The target is a YCII-related domain-containing protein from Pseudomonadota.

Target sequence: MFIVNLKYTLGLDLSSVEKFITEHRKFLDTCYDKGYFILSGPIHPRIGGIILANIEKLSQLKDILREDPFYINNIAEYEITNFTPTKWHKNLNIFFQKHE

Starting nanobody, numbered sequentially along the chain: QVQLQESGGGLVQAGDSLRLSCAASGRTPRIQAMGWFRQAPGKEREFVAGISRDGLSTHYADFVKGRFTISRDNVKNTVYLQMNSLKPEDTAVYYCAADRFKHSEWDVDALDYWGQGTQVTVSS

Predicted starting complex, target first:
Amino acid sequence: MFIVNLKYTLGLDLSSVEKFITEHRKFLDTCYDKGYFILSGPIHPRIGGIILANIEKLSQLKDILREDPFYINNIAEYEITNFTPTKWHKNLNIFFQKHE
Amino acid sequence: QVQLQESGGGLVQAGDSLRLSCAASGRTPRIQAMGWFRQAPGKEREFVAGISRDGLSTHYADFVKGRFTISRDNVKNTVYLQMNSLKPEDTAVYYCAADRFKHSEWDVDALDYWGQGTQVTVSS
Repeated sequence: MFIVNLKYTLGLDLSSVEKFITEHRKFLDTCYDKGYFILSGPIHPRIGGIILANIEKLSQLKDILREDPFYINNIAEYEITNFTPTKWHKNLNIFFQKHE
Repeated sequence: QVQLQESGGGLVQAGDSLRLSCAASGRTPRIQAMGWFRQAPGKEREFVAGISRDGLSTHYADFVKGRFTISRDNVKNTVYLQMNSLKPEDTAVYYCAADRFKHSEWDVDALDYWGQGTQVTVSS
């Protein structure tokens, strides 16, 4: 499972971000519909965003993120942290509880 | 596209030092990670050392045992591998690799961009 820290490229005006934000949100909607992402949101102050990805392999996550308009248009840079969740709220069992 | 060019390889004797360089050029989206891999004849390509763009995250394979040091020069967009106390088993082609994603996975499949390699030969 991965945390994605997405940061706007240093030196960009926020107008550049706004230019692609609608396409980025459509990309996120597609990823939610496919079950790739659990949650996402902006960082405060507005320097980027965070995505919690329900993906097991880094190569698959990278393939998914290459379709992000923010990646394609060099709006954002991505840091990926691999982690194993050990505790979560019971309402999130469908994402985190292993099925055997 | 990202282009990676290795240099600094050669023939040395056991106990000697070499410094490898890897310059990234071309139409470069920001590279977030760079590292070194090596491949000895008849063996799989293996991780040697890696460094993040900010220089704050460094990683080494266990066989390095403090003999090699990875560093970077942000102005030259270049990564270095200082190899000290070289042994005959360090003989390999050394490859520079890079990625647009910052992460801590250093297997061959985790890196998107590769140089052509530079030969290091350590005689006994």

All structures and binding outcomes described here are computed, and none has been measured.

## Variant 1

In the presence of F101N+L111V+D112L, predicted binding appears greatly diminished, and no reliable pose emerges. In the starting design, our first template, CDR3 residue Phe101 nestles among the target's helical Lys62, Leu65, Arg66 and Tyr71 and strand residues Tyr78 and Ile80. Binder Asp112 forms salt bridges with target Lys62 and Arg66, while binder Leu111 only grazes Lys62. Losing both the ring and the charge probably explains the result.

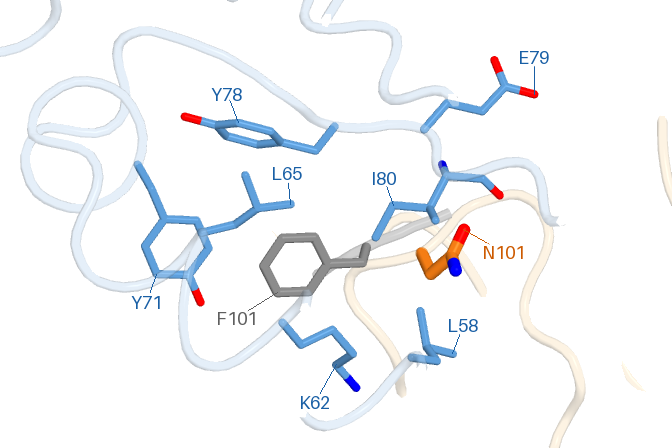
F101N overlaid on the template's pose near target Lys62, Tyr71 and Ile80, with the old side chain gray, the new one orange and target residues blue. Only one of the repeated predictions is pictured each time, with dashes for its possible hydrogen bonds; the text counts only contacts that most of the models share.

## Variant 2

The K102N+D107T variant is predicted to bind better than the template, and replaces it. Binder Asn102 keeps the backbone hydrogen bonds to target Tyr78 and Ile80 and still lies against Glu79, but gives up the lysine's salt bridge to it. That bridge is apparently dispensable. Binder position 107 has no lasting contact either way, so the contacts leave the gain unexplained.

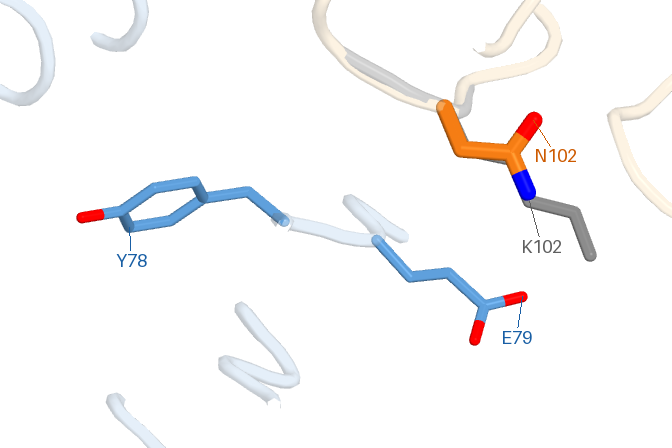
K102N beside target Tyr78 and Glu79.

## Variant 3

If R53K+S104A+E105I is made, binding is likely to be comparable, so the template stays. Binder Ile105 keeps the glutamate's contact with target Leu58 and adds Asn82, while binder positions 53 and 104 make no stable contact before or after. Binder Arg100 loses its hydrogen bond to the backbone of target Tyr71, so small gains and losses may cancel.

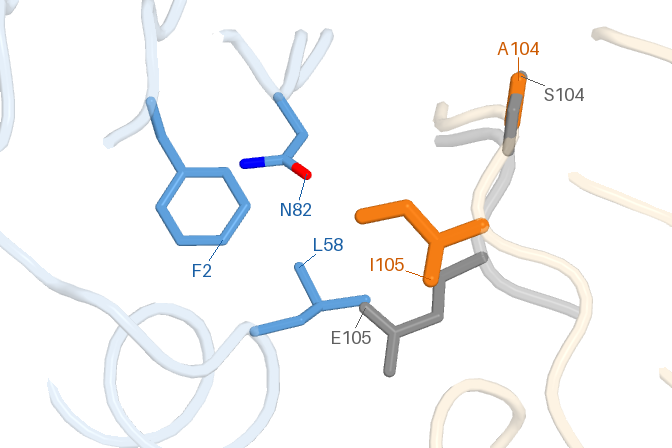
E105I and S104A with target Phe2, Leu58 and Asn82.

## Variant 4

Should F101W+A110V be made, recognition of the target is expected to deteriorate sharply. Binder Trp101 retains most of the phenylalanine's partners but loses target Arg66, and neighboring Arg100 lets go of the target's Tyr71 backbone. Binder Val110 keeps its backbone hydrogen bond to target Lys62 and adds contact with Leu58. Either larger side chain could be crowding a snug site.

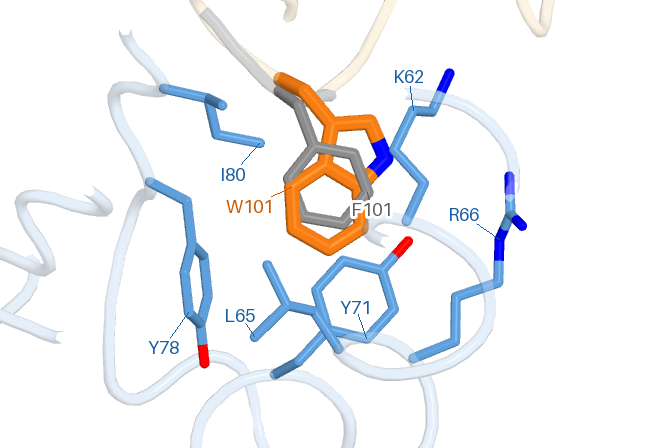
F101W among target Lys62, Leu65, Arg66, Tyr71, Tyr78 and Ile80.

## Variant 5

With P29S+L56I+R100F+N102S, modelled binding appears unaffected, and the template stays. Binder Phe100 rests on target Tyr71 without the arginine's hydrogen bonds to Tyr71 and Asn74. CDR1 residue Arg30 leaves target Glu77 and takes over those bonds, which may compensate. Binder Ser102 preserves the backbone pairing, Ser29 trades contact with target Asn74 for a brush with Glu77, and position 56 stays clear.

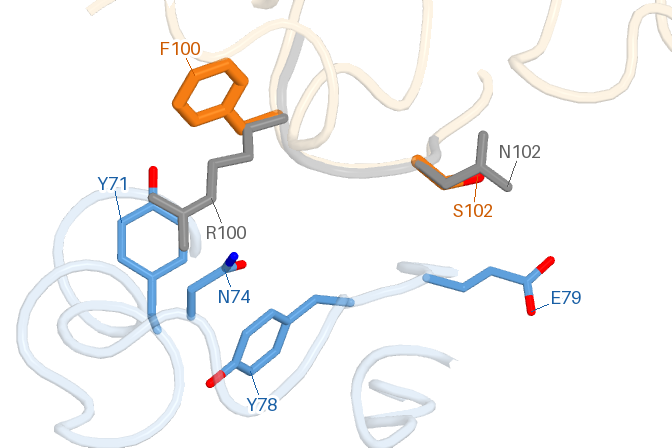
N102S and R100F with target Tyr71, Asn74, Tyr78 and Glu79.

## Variant 6

The P29Y+D99Y+R100F+F101K variant is a far worse predicted binder than the template, with no dependable pose. It removes binder Asp99's salt bridge to target Lys62 and puts a positive charge where Phe101 met hydrophobic side chains, Lys62 and Arg66. Both look costly, though the changes at binder positions 29 and 100 may contribute.

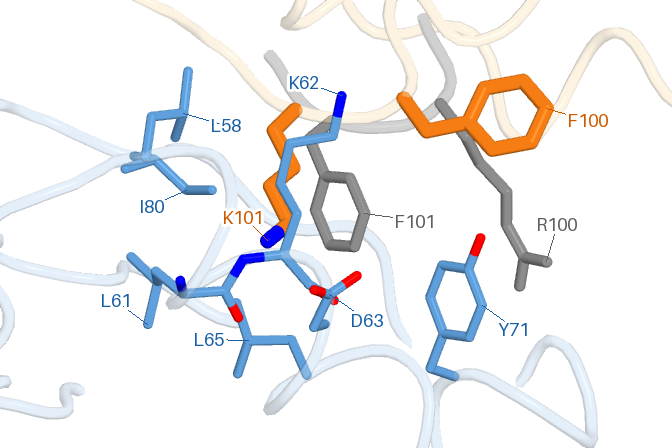
F101K and R100F overlaid on the template's pose near target Lys62, Leu65, Tyr71 and Ile80.

## Variant 7

If N102L+D112F is made, binding is likely to be much poorer. Binder Leu102 keeps the same contacts as asparagine. Binder Phe112 leans on target Arg66 but cannot replace the salt bridges to Lys62 and Arg66. The lost charge pairing is the more visible explanation, although the leucine may share the cost.

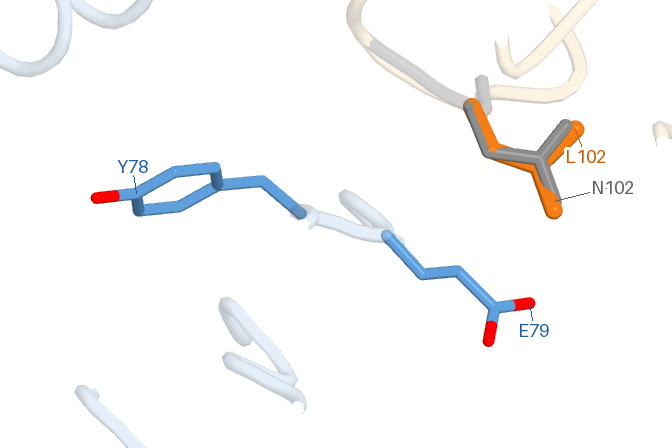
N102L beside target Tyr78 and Glu79.

## Variant 8

Should R53K+L56I+R100F+E105I be made, recognition is predicted to improve, and this becomes the template. CDR2 residue Lys53 forms a salt bridge with target Glu77, which Arg53 no longer held in the previous template. Binder Phe100 only skims target Tyr71, while Arg30 again moves from Glu77 to hydrogen bond with Tyr71 and Asn74. Binder Ile105 touches target Leu58 and Asn82, and Ile56 remains clear.

All of these mutations appeared earlier in neutral variants. Together they may help because Lys53 takes up the glutamate that Arg30 vacates.

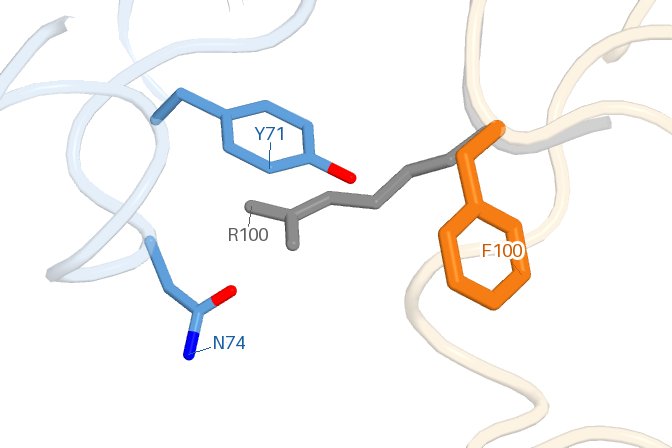
R100F with target Tyr71 and Asn74.

## Variant 9

In the presence of R30T+F101Y+A110Y+D112N, computed binding appears severely diminished, and the pose is uncertain. Binder Thr30 probably lacks the reach for arginine's hydrogen bonds, and Asn112 lacks the charge to pair with target Lys62 and Arg66. Binder Tyr101 adds a hydroxyl in a largely hydrophobic site, and Tyr110 adds bulk nearby. No single cause can be picked out.

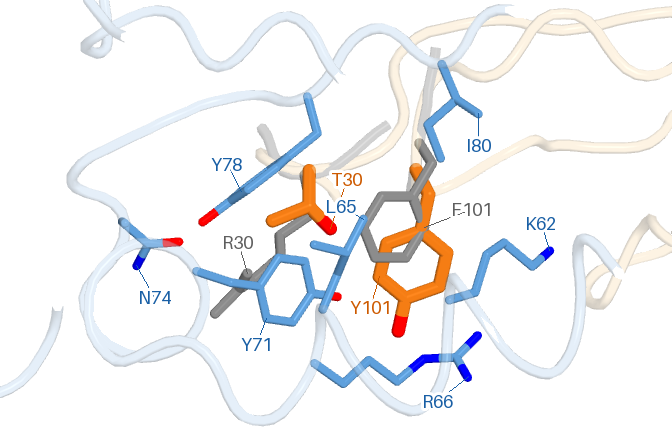
F101Y and R30T overlaid on the template's pose near target Lys62, Tyr71, Asn74 and Tyr78.

## Variant 10

The H103Y+S104N variant is modelled as a worse binder than the template. Binder Tyr103 keeps the histidine's contacts with target Leu58 and Ile80 and gains a hydrogen bond to Lys62, while binder Asn104 newly touches target Thr81. However, binder Ile105 leaves target Leu58, so the added contacts may come at the expense of the loop's fit.

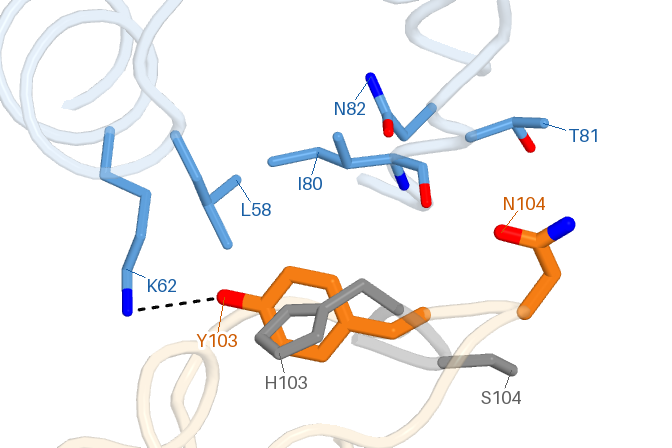
H103Y and S104N with target Leu58, Lys62, Ile80 and Thr81.

## Variant 11

If K53M+I105Y is made, binding is likely to be far poorer. Uncharged Met53 loses the binder's salt bridge to target Glu77. Binder Tyr105 reaches target Phe2 and hydrogen bonds to Asn82, but abandons Leu58. The lost charge pair and hydrophobic contact plausibly outweigh these additions.

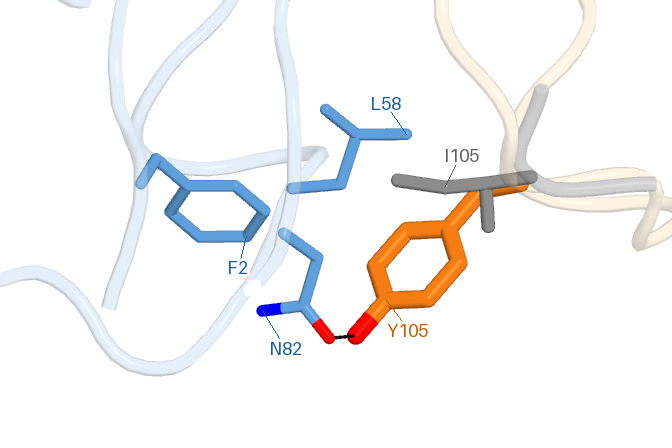
I105Y with target Phe2, Leu58 and Asn82.

## Variant 12

Should A33I+S57T+S104A be made, recognition is expected to improve, and this variant becomes the template. These binder positions lie in CDR1, CDR2 and CDR3 respectively, and none holds a persistent target contact before or after. An effect on loop shape is possible, but the contacts offer no explanation.

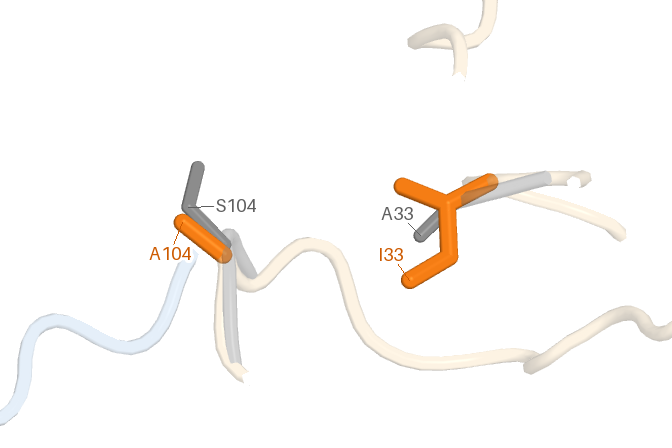
S104A and A33I, with no target residue close enough to draw.

## Variant 13

With K53Y+L111T, predicted binding appears diminished. Binder Tyr53 loses the salt bridge to target Glu77, and binder Arg30 returns to that glutamate, giving up target Tyr71 and Ile72. Binder Thr111, like leucine, only grazes target Lys62. This suggests that a positive charge at 53 helps keep Arg30 on the target's helix.

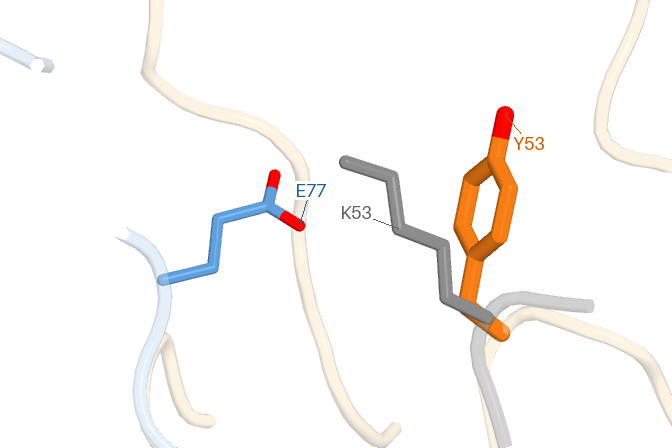
K53Y near target Glu77.

## Variant 14

The N102F+L111K variant is a much worse predicted binder than the template. Contacts at both binder positions are unchanged, though binder Arg30 loses its hydrogen bond to the backbone of target Ile72. That hardly explains so large a drop. Lys111 may be repelled by target Lys62, or Phe102 may sit poorly against the target's charged Glu79.

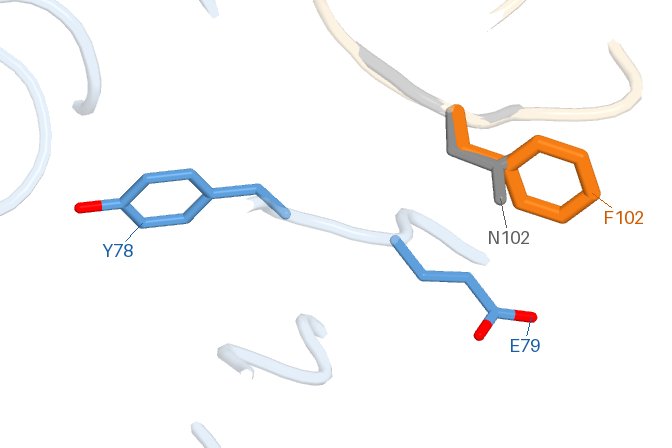
N102F beside target Tyr78 and Glu79.

## Variant 15

If N102L+A110W is made, binding is likely to be poorer. Binder Leu102 again preserves the backbone pairing. Binder Trp110 keeps its backbone bond to target Lys62 and spreads across Phe2, Leu58 and Asn82, while binder His103 and Ile105 both lose Leu58. The large ring seems to displace existing contacts, though the leucine may also matter.

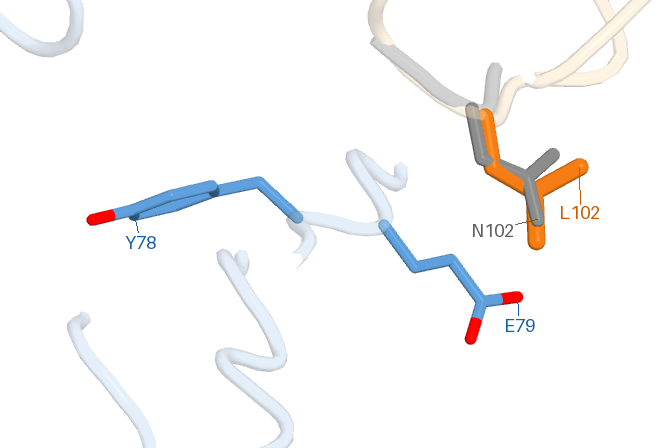
N102L next to target Tyr78 and Glu79.

## Variant 16

Should F101V+N102W be made, modelled recognition deteriorates steeply. Binder Val101 still touches target Lys62, Tyr78 and Ile80 but no longer reaches Leu65, Arg66 or Tyr71. Binder Trp102 keeps the asparagine's contacts. Valine is probably too small for the site, so hydrophobicity alone seems insufficient.

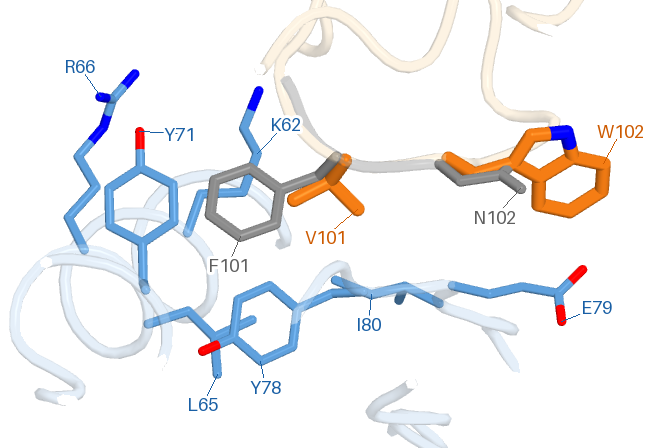
F101V and N102W with target Leu65, Arg66, Tyr71, Tyr78 and Glu79.

## Variant 17

In the presence of S52A+G55V, computed binding appears unaffected, and the template stays. Neither CDR2 position engages the target before or after, which fits their tolerance of these mutations.

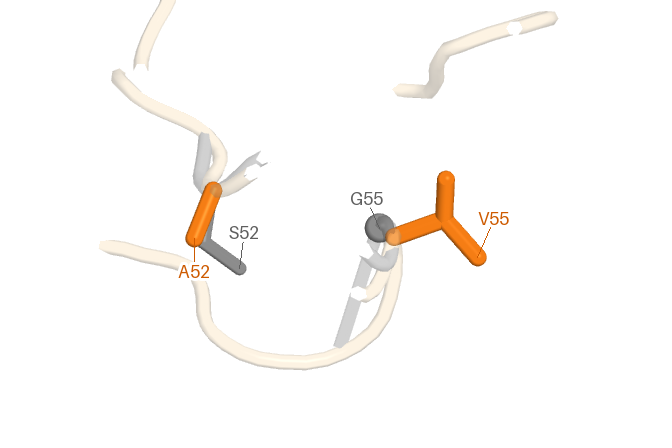
S52A and G55V, with no target residue near enough to show.

## Variant 18

The R30M+F101S+N102W variant is predicted to bind far worse than the template. Binder Ser101 retains only target Ile80, while Trp102 keeps the backbone pairing. Binder Met30 still lies on target Tyr71 but loses the hydrogen bonds to Tyr71, Ile72 and Asn74. Binder Arg27 picks up Asn74, apparently too little to offset these losses.

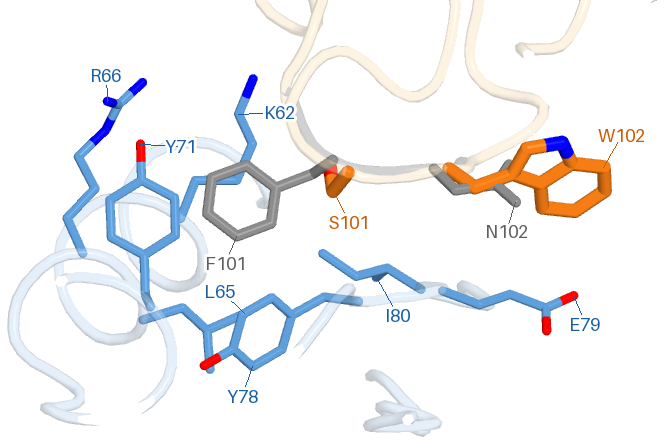
F101S and N102W with target Lys62, Tyr71, Tyr78, Glu79 and Ile80.

## Variant 19

If R30M+I105V is made, binding is likely to be poorer. Binder Val105 keeps the contact with target Leu58. Binder Met30 again touches target Tyr71 without arginine's hydrogen bonds, making their loss the likelier cause.

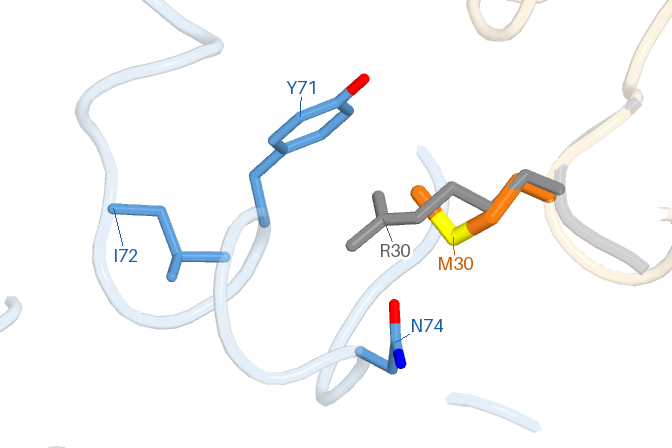
R30M with target Tyr71, Ile72 and Asn74.

## What the target wants

The best design is variant 12, carrying A33I+R53K+L56I+S57T+R100F+K102N+S104A+E105I+D107T. It has a confidently modelled interface and is predicted to bind far better than the starting nanobody.

Final sequence: QVQLQESGGGLVQAGDSLRLSCAASGRTPRIQIMGWFRQAPGKEREFVAGISKDGITTHYADFVKGRFTISRDNVKNTVYLQMNSLKPEDTAVYYCAADFFNHAIWTVDALDYWGQGTQVTVSS

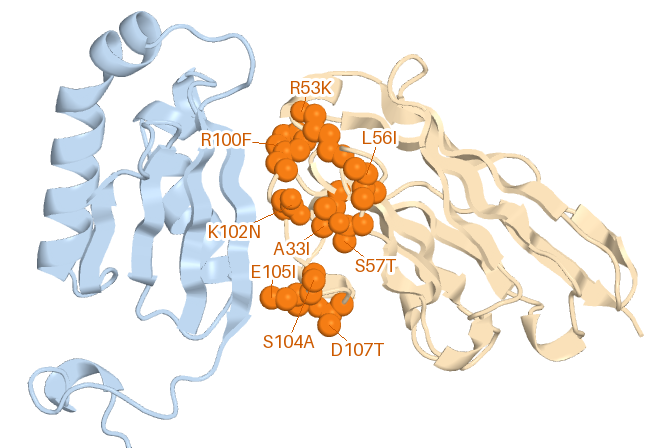
The final complex, with the target pale blue, the binder pale orange and side chains that differ from the start as orange spheres.

The predictions favor phenylalanine at binder position 101, between the target's helices and strand. Every variant replacing it fares far worse, though always alongside other mutations. They also favor acidic residues at binder positions 99 and 112, facing the target's basic Lys62 and Arg66.

Binder position 102 pairs with target Tyr78 and Ile80 through its backbone, and small polar asparagine or serine suits it. Binder Lys53 supplies a positive charge for target Glu77, while Arg30, in designs with Phe100, hydrogen bonds to target Tyr71, Ile72 and Asn74. Around target Leu58, the preferred arrangement is binder His103 and Ile105 with a small Ala110.

The predictions argue against removing these charges, replacing Phe101 or Leu111, or placing large hydrophobic side chains at 102 or 110. Extra contacts are also best avoided when they displace existing ones.